Q: How can an antibody Fv grip a mostly helical surface where exposed methionines lie among acidic and basic side chains? The target is a DUF1844 domain-containing protein from a Planctomycetota bacterium: MSEEKKQEEPSEELQAQPTSEAAESKAAESKEGGNPHTPNMAPPPVDFKLFIEGFVGQALVALGKIPHPISGKTSVELPWARYFIDILGMLEDKTAGNLDKETASLLESRLTMLRMTYVDMQK

The starting Fv is: VH: QVQLQESGPGLVKPSETLSLTCTVSGGSSSRPKSSWVRQPPGKGLEWIGYILHSGITYYNPSLKSRLTISVDMSKSQFSLTLSSATAADTAVYYCARRDSRSVDQDRFYWGQGTLVTVSS VL: DIVMTQSPLSLPVTPGEPASISCRSSQSLTEIGGLSLLAWYLQKPGQSPQLLIYLASSRASGVPDRFSGSGSGTDFTLKISRVEAEDVGVYYCMQQSSGLTTFGQGTRLEIK

Predicted complex (target, then binder):
């Protein structure tokens, strides 16, 4: 699943979407539509910020900051944390010049947080 | 170690453009977040703005209409211009850098600062 | 835009005594995982700012353990367990959440 070529700019024109969800978690969360006989099974919209937050979530799991979504366990797996952080760094590189200011700032802020946490977890 | 050095005129006349350059040496990071901060004499730190390696800029709203931050990657430099200078722009100007690539290292460095006086 | 408010703005302290500085943000700085991009800086007289605390509570390299940071959401605290003469200067909190970077007004710590 190559994600660097998925940057369709027409859908990126809409901004200011405050989402803080991992892709897998948000899909499960959207089931709570309140209709007892027609649960919301639709996937979330294709959204680059949601895509980014998915890798942020996986990095946070590997940093031991949130539980693994399947096992429910918390553990520190620094090689995997580095892997997901480096994916986000690659996405920053590959999307340079193609993001709006809000999305570029979000990605930079997420990378800063994760990299600082990685250093902290090495102590 | 990454080192940052501010350079530019120490005296600027009112209504003229304040211009500073920060030269970055010692590090090999290709993706800095490059920032300017200032401090008027006897007052607190004021964030001016930053530029990402992509060229995207974020400016303090109070300065935005007069402010340009730019980067010259070939010279490892980034610059600040502030047009229509007034006495209120008298301050020590600091450049700062965050290395956004390195997970293993301290990533935030400050220059020594340079005083710019706006005066007739 | 996020406003950072420090208190007190002036803090005279007797050497050997504790000190506490409060920083309040106009919006929550806490993200998923309990992490906050909140830093504390010390600017000693005539020097550039130096990092003391990052991620609200993590000490930067070389910072003595008498410095500690705590807090989450909108309320953050820097504590110095025993103030020493070299701790004189102005302390700033700073948020680095996405968008604009903002400093608090500063707290001037002085020896009585």
């Amino acid at each position: 699943m190559s994600e660097e070529k998925k940057q369709e700019e027409p859908s990126e024109e809409l901004q200011a979407q405050p989402t803080s969800e991992a892709a897998e978690s948000k899909a499960a969360e959207s089931k709570e539509g309140g209709n007892p006989h027609t649960p919301n099974m639709a996937p979330p919209p294709v959204d680059f910020k949601l895509f980014i937050e998915g890798f942020v979530g996986q990095a946070l799991v590997a940093l031991g900051k949130i539980p693994h979504p399947i096992s429910g366990k918390t553990s520190v797996e620094l090689p995997w944390a580095r892997y997901f952080i480096d994916i986000l760094g690659m996405l920053e590189d590959k999307t340079a010049g193609n993001l709006d200011k809000e999305t570029a700032s979000l990605l930079e802020s997420r990378l800063t947080m994760l990299r600082m946490t990685y250093v902290d977890m090495q102590k | 170690q990454v080192q940052l050095q501010e350079s530019g005129p120490g005296l600027v006349k009112p209504s003229e453009t304040l211009s500073l350059t920060c030269t970055v040496s010692g590090g090999s990071s290709s993706r800095p977040k490059s920032s300017w901060v200032r401090q008027p004499p006897g007052k607190g730190l004021e964030w001016i703005g930053y530029i990402l390696h992509s060229g995207i800029t974020y400016y303090n709203p109070s300065l935005k209409s007069r402010l340009t931050i730019s980067v010259d990657m070939s010279k490892s430099q980034f610059s600040l211009t502030l047009s229509s200078a007034t006495a209120a722009d008298t301050a020590v100007y600091y450049c700062a850098r965050r290395d956004s690539r390195s997970v293993d290292q301290d990533r935030f460095y400050w220059g020594q600062g340079t005083l710019v006086t706006v005066s007739s | 835009d996020i406003v950072m408010t420090q208190s007190p703005l002036s803090l005279p302290v007797t050497p050997g005594e504790p000190a506490s500085i409060s920083c309040r943000s106009s919006q929550s700085l806490t993200e998923i995982g309990g992490l906050s991009l909140l830093a504390w800086y010390l600017q000693k007289p005539g020097q550039s700012p130096q990092l003391l605390i990052y991620l609200a509570s993590s000490r930067a390299s070389g910072v003595p353990d008498r410095f500690s940071g705590s807090g989450s959401g909108t309320d953050f605290t820097l504590k110095i367990s025993r103030v020493e003469a070299e701790d004189v200067g102005v302390y700033y909190c700073m948020q680095q959440s996405s968008g604009l970077t903002t400093f608090g007004q500063g707290t001037r710590l002085e020896i009585k």

A: It must cover nonpolar surface while accommodating both kinds of charge. All structures and outcomes here are computed, not measured, and real binding may differ. Numbering is sequential along each chain. Binder residues carry VH or VL; the others are the target's.

Q: Each step challenges the incumbent, the best design so far. How does VH p.Arg98His + VH p.Val103Arg + VL p.Glu31Asn fare?

A: It is inferior by the score, so the start stays. In CDR-H3, VH Arg103 loses valine's packing against Arg82 and Tyr118. In CDR-L1, neutral VL Asn31 gives up the salt bridge to Arg110. Either loss could matter, while VH position 98 only grazes the target before and after.

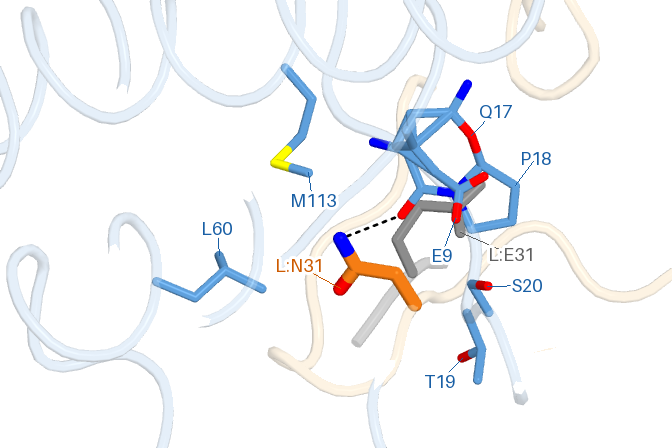
VL p.Glu31Asn near Leu60 and Met113, with the old side chain gray, the new orange and target residues blue. Dashes in these pictures mark polar contacts in a single prediction; only those that persist from model to model count as bonds in the text.

Q: What about VH p.Ile56Val + VL p.Ile32Pro + VL p.Leu37Met?

A: This set is predicted to stabilize the complex and becomes the incumbent. VH Val56 adds Ala104 to its Lys101 contact, and VL Pro32 settles against Arg110. Flexible VL Met37 spans Thr112, Met113 and Met116, where leucine covered only Met113. Broader packing plausibly helps, though no mutation is isolated.

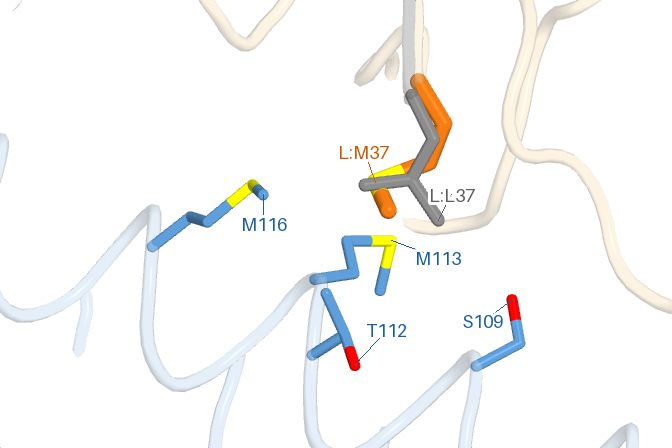
VL p.Leu37Met beside Thr112, Met113 and Met116.

Q: And VH p.Val103Tyr + VL p.Gly33Phe + VL p.Leu35Ile?

A: By the score it is inferior, and it is dropped. VH Tyr103 adds hydrogen bonds to Arg82 and Asp86, VL Phe33 gains packing, and VL Ile35 keeps leucine's partners. However, the VH Asp104 salt bridge to Arg82 and the VH Ser100 bond to Arg115 disappear, perhaps outweighing those gains.

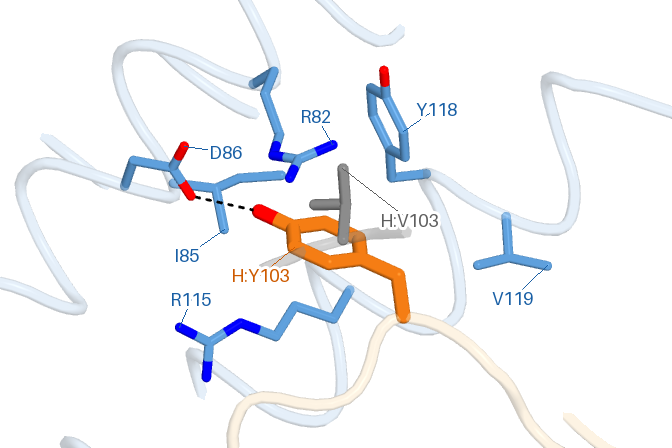
VH p.Val103Tyr among Arg82, Asp86, Arg115 and Tyr118.

Q: What does VH p.Tyr58Asn + VH p.Asp106Leu do?

A: The pair is superior by the score and is carried forward. In CDR-H2, VH Asn58 hydrogen-bonds to Ser105, where tyrosine merely rested. VH Leu106 lies against Arg115 and Met116, whereas aspartate hardly reached Arg115. Leucine may suit the methionine and the arginine's hydrocarbon stem, but either mutation could be responsible.

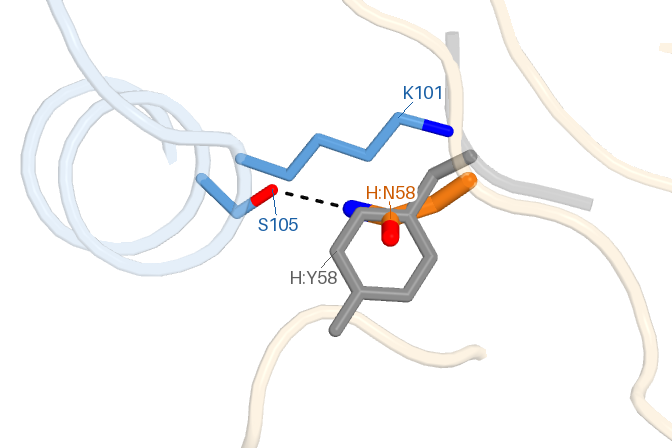
VH p.Tyr58Asn beside Lys101 and Ser105.

Q: How about VH p.Phe108Tyr + VL p.Leu35Ile?

A: It is about level by the score, so the incumbent stays. VH Tyr108 leaves Met116, and VL Ile35 loses Lys65 while keeping Met113 and Thr117. New contacts elsewhere, including a VL Tyr54 bond to Asp120, may compensate.

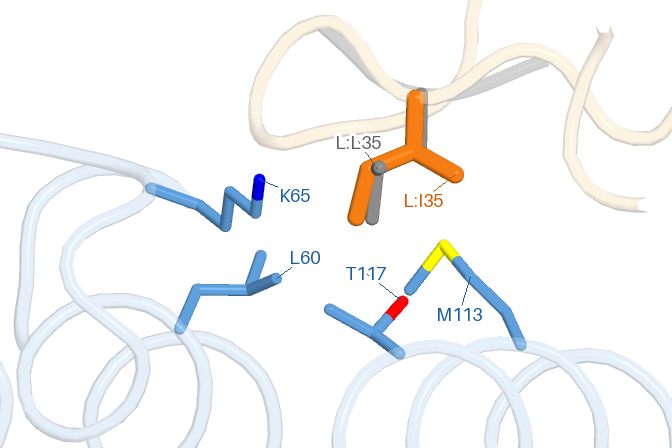
VL p.Leu35Ile near Lys65, Met113 and Thr117.

Q: And VL p.Tyr54Trp + VL p.Leu55Ser?

A: These are predicted to destabilize the complex and are discarded. The framework residue VL Trp54 covers more helix but loses tyrosine's hydrogen bond to Lys123. In CDR-L2, small, polar VL Ser55 abandons Met116 and Thr117, probably sacrificing useful packing.

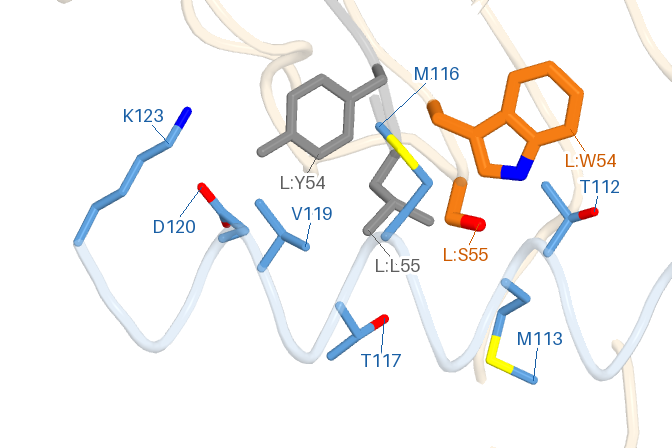
VL p.Tyr54Trp + VL p.Leu55Ser near Met113, Met116, Thr117 and Lys123.

Q: What comes of VH p.Ser100Arg + VL p.Gly33Ser?

A: The score is essentially unchanged, and neither is kept. VH Arg100 trades serine's hydrogen bond to Arg115 for a salt bridge to Glu92, bringing its positive charge close to Arg115. Attraction and repulsion may cancel. VL Ser33 adds contact with Leu60.

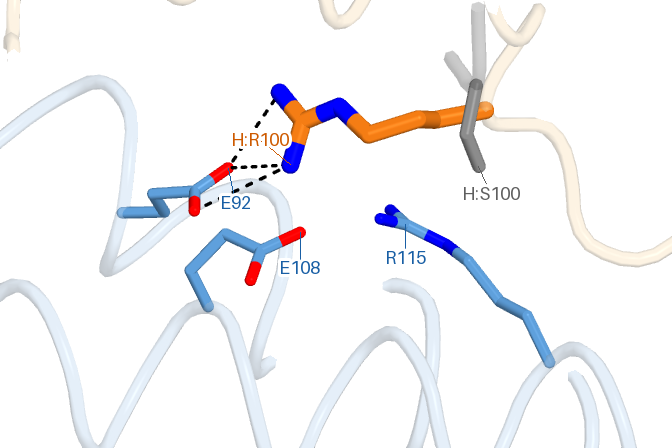
VH p.Ser100Arg among Glu92, Glu108 and Arg115.

Q: How does VL p.Gly33Arg + VL p.Leu55Phe compare?

A: It is inferior by the score to the incumbent, which stays. VL Arg33 forms a salt bridge to Glu53 but approaches like-charged Arg110. VL Phe55 meets Leu60, Lys65 and Met113 instead of Met116 and Thr117. The Fv docks differently, so a local explanation is uncertain.

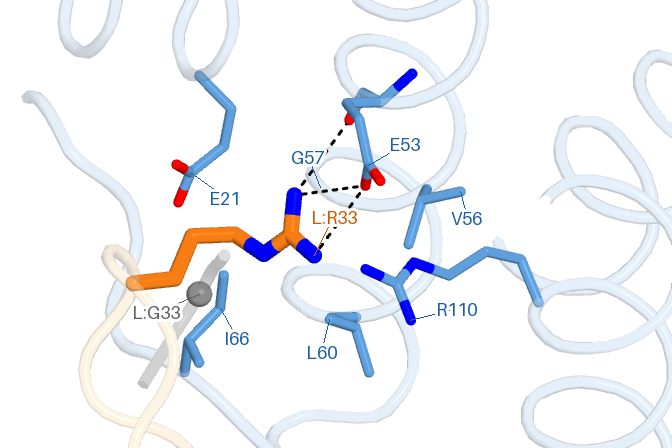
VL p.Gly33Arg near Glu53, Leu60 and Arg110, with the old binder superimposed on the new pose.

Q: And VH p.Tyr50Ser + VH p.Asn58Ser?

A: This step roughly ties by the score and is not adopted. Both shortened side chains lose their hydrogen bonds to Ser105, while VH Arg98 gains contact with Thr112. Those bonds may be worth little, since water can satisfy an exposed hydroxyl.

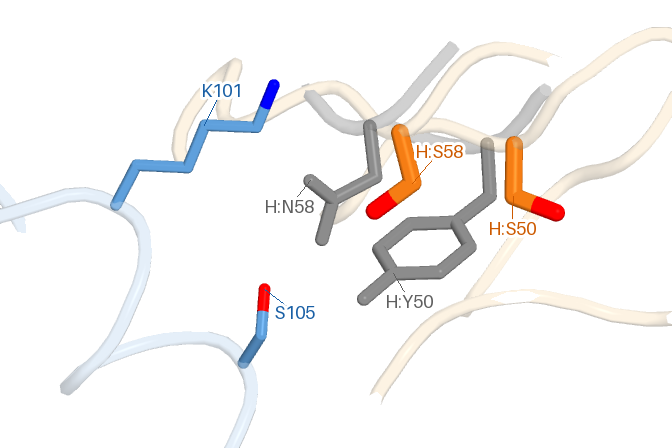
VH p.Tyr50Ser + VH p.Asn58Ser beside Lys101 and Ser105.

Q: What about VH p.Arg31Glu + VL p.Tyr54Asp + VL p.Leu55Phe?

A: The set is predicted to destabilize the complex greatly and is rejected. No reliable arrangement emerges, so only the old contacts offer clues. In CDR-H1, VH Arg31 pairs with Asp93, which glutamate would likely repel, and both VL mutations alter side chains covering Met116.

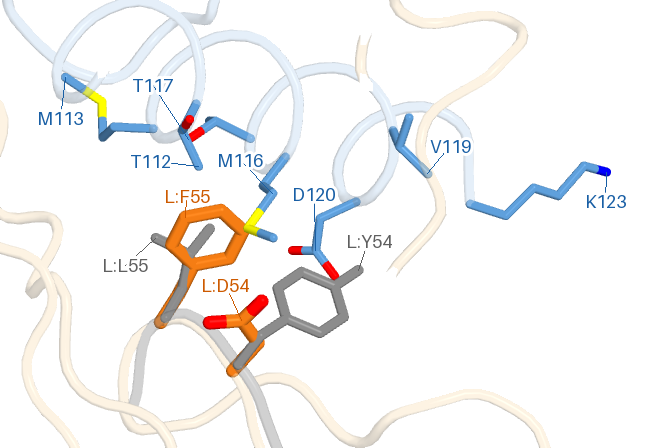
VL p.Tyr54Asp + VL p.Leu55Phe with Met116, Thr117, Asp120 and Lys123.

Q: What happens with VH p.Ser54Tyr + VH p.Asn58His + VL p.Gly33Pro?

A: It is far inferior by the score and is set aside. VH Tyr54 still meets Ala96, VH His58 touches Ser105 without asparagine's hydrogen bond, and VL Pro33 remains peripheral. Elsewhere, VL Glu31 loses Arg110 and Met113, and VL Tyr54 loses its bond to Lys123. Replacing flexible glycine with proline might distort CDR-L1.

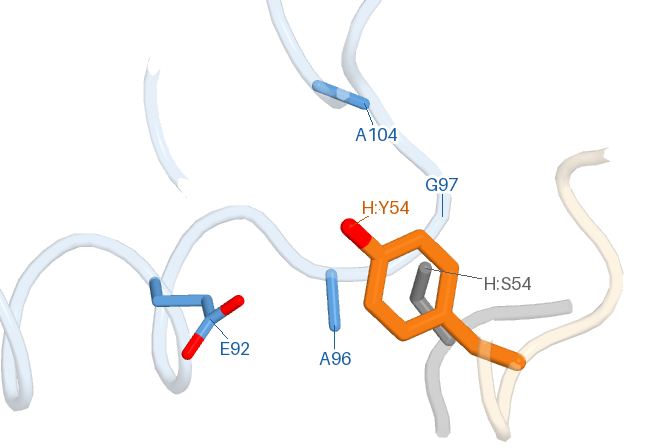
VH p.Ser54Tyr near Glu92, Ala96 and Ala104.

Q: And VH p.Ser100Asp + VL p.Leu55Tyr?

A: A large destabilization is predicted, leaving the incumbent in place. The pair replaces a hydrogen-bond partner of Arg115 and the leucine on Met116 and Thr117. Tyrosine may fit that space poorly, but the modelled complex is too uncertain to show why the pair suffers.

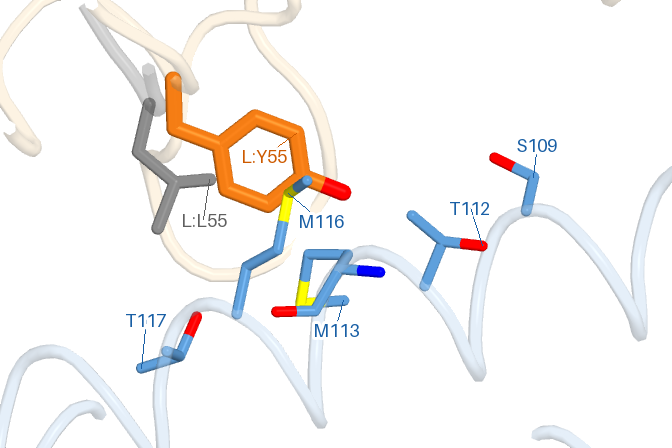
VL p.Leu55Tyr with Met113, Met116 and Thr117.

Q: How does VH p.Arg31Asn + VL p.Met37Ile + VL p.Ser58Pro fare?

A: The score rates it inferior, so it is dropped. VH Asn31 loses the Asp93 salt bridge, branched VL Ile37 retains only Met113, and VL Pro58 touches Asp120 without serine's hydrogen bond. Any of these could contribute.

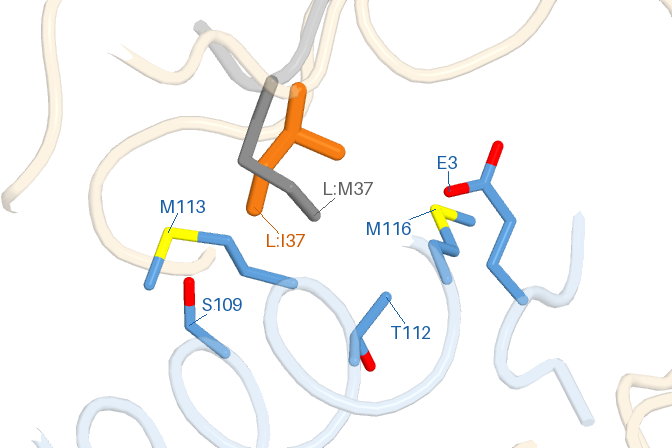
VL p.Met37Ile beside Thr112, Met113 and Met116.

Q: And VH p.Arg31Asn + VL p.Met37Leu + VL p.Ser58His?

A: Far inferior by the score, it is also dropped. VH Asn31 hydrogen-bonds to Glu92 and VL His58 preserves a bond to Asp120, yet the Asp93 salt bridge is gone and VL Leu37 covers only Met113. The contacts do not explain why this falls further than the previous step.

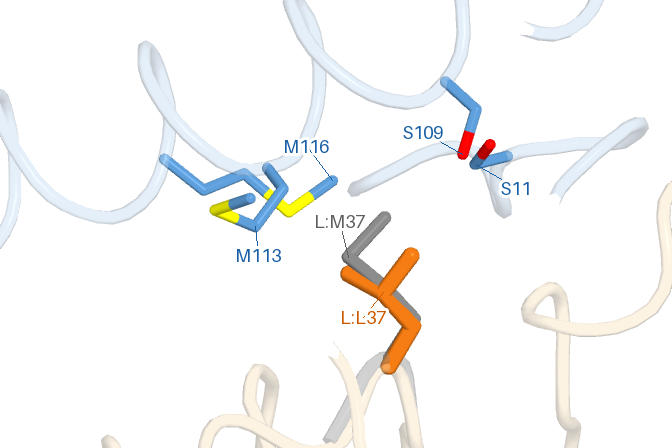
VL p.Met37Leu near Met113 and Met116, with the old binder superimposed on the new pose.

Q: What about VH p.His53Ser + VH p.Phe108Thr + VL p.Gln96Glu?

A: These are predicted to stabilize the complex and are kept. VH position 53 has no lasting contact either way, VH Thr108 gives up Met116, and VL Glu96 in CDR-L3 only brushes Ser109, as glutamine did. The Fv shifts and VH Arg98 gains Thr112, but that also occurs in a tied step, so the cause is unclear.

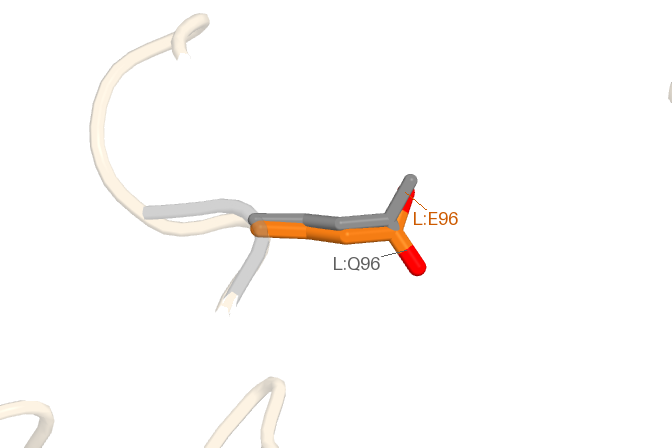
VL p.Gln96Glu, with no target residue near enough to draw.

Q: Which design is best overall?

A: This incumbent, which is far superior to the start by the score and has a confidently predicted interface. It carries VH p.His53Ser + p.Ile56Val + p.Tyr58Asn + p.Asp106Leu + p.Phe108Thr and VL p.Ile32Pro + p.Leu37Met + p.Gln96Glu.

Its sequence is: VH: QVQLQESGPGLVKPSETLSLTCTVSGGSSSRPKSSWVRQPPGKGLEWIGYILSSGVTNYNPSLKSRLTISVDMSKSQFSLTLSSATAADTAVYYCARRDSRSVDQLRTYWGQGTLVTVSS VL: DIVMTQSPLSLPVTPGEPASISCRSSQSLTEPGGLSMLAWYLQKPGQSPQLLIYLASSRASGVPDRFSGSGSGTDFTLKISRVEAEDVGVYYCMQESSGLTTFGQGTRLEIK

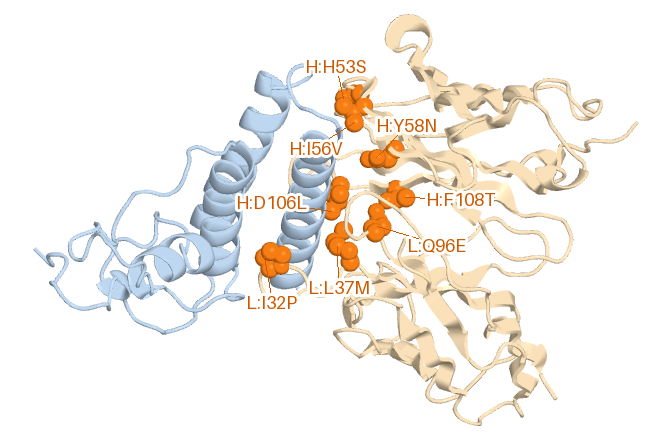
The final complex, with the target pale blue, the binder pale orange and mutated side chains as orange spheres.

Q: What does this target want from a binder?

A: The predictions favor nonpolar cover along the helix from Thr112 to Tyr118: methionine at VL 37, leucine at VL 55 and VH 106, valine at VH 103, and tyrosine at VL 54, whose hydroxyl also reaches Lys123.

Around that patch they favor complementary charges, with VH Arg31 facing Asp93, VH Lys33 and VH Arg98 facing Glu108, VH Asp104 facing Arg82, and VL Glu31 facing Arg110. Small hydroxyl side chains suit VH 100, beside Arg115, and VL 58, beside Asp120. The bonds to Ser105 appear dispensable.

Although the evidence comes from combined mutations, the predictions disfavor removing the charge at position 31 of either chain, placing serine or an aromatic ring at VL 55, and putting bulky residues or proline at VL 33.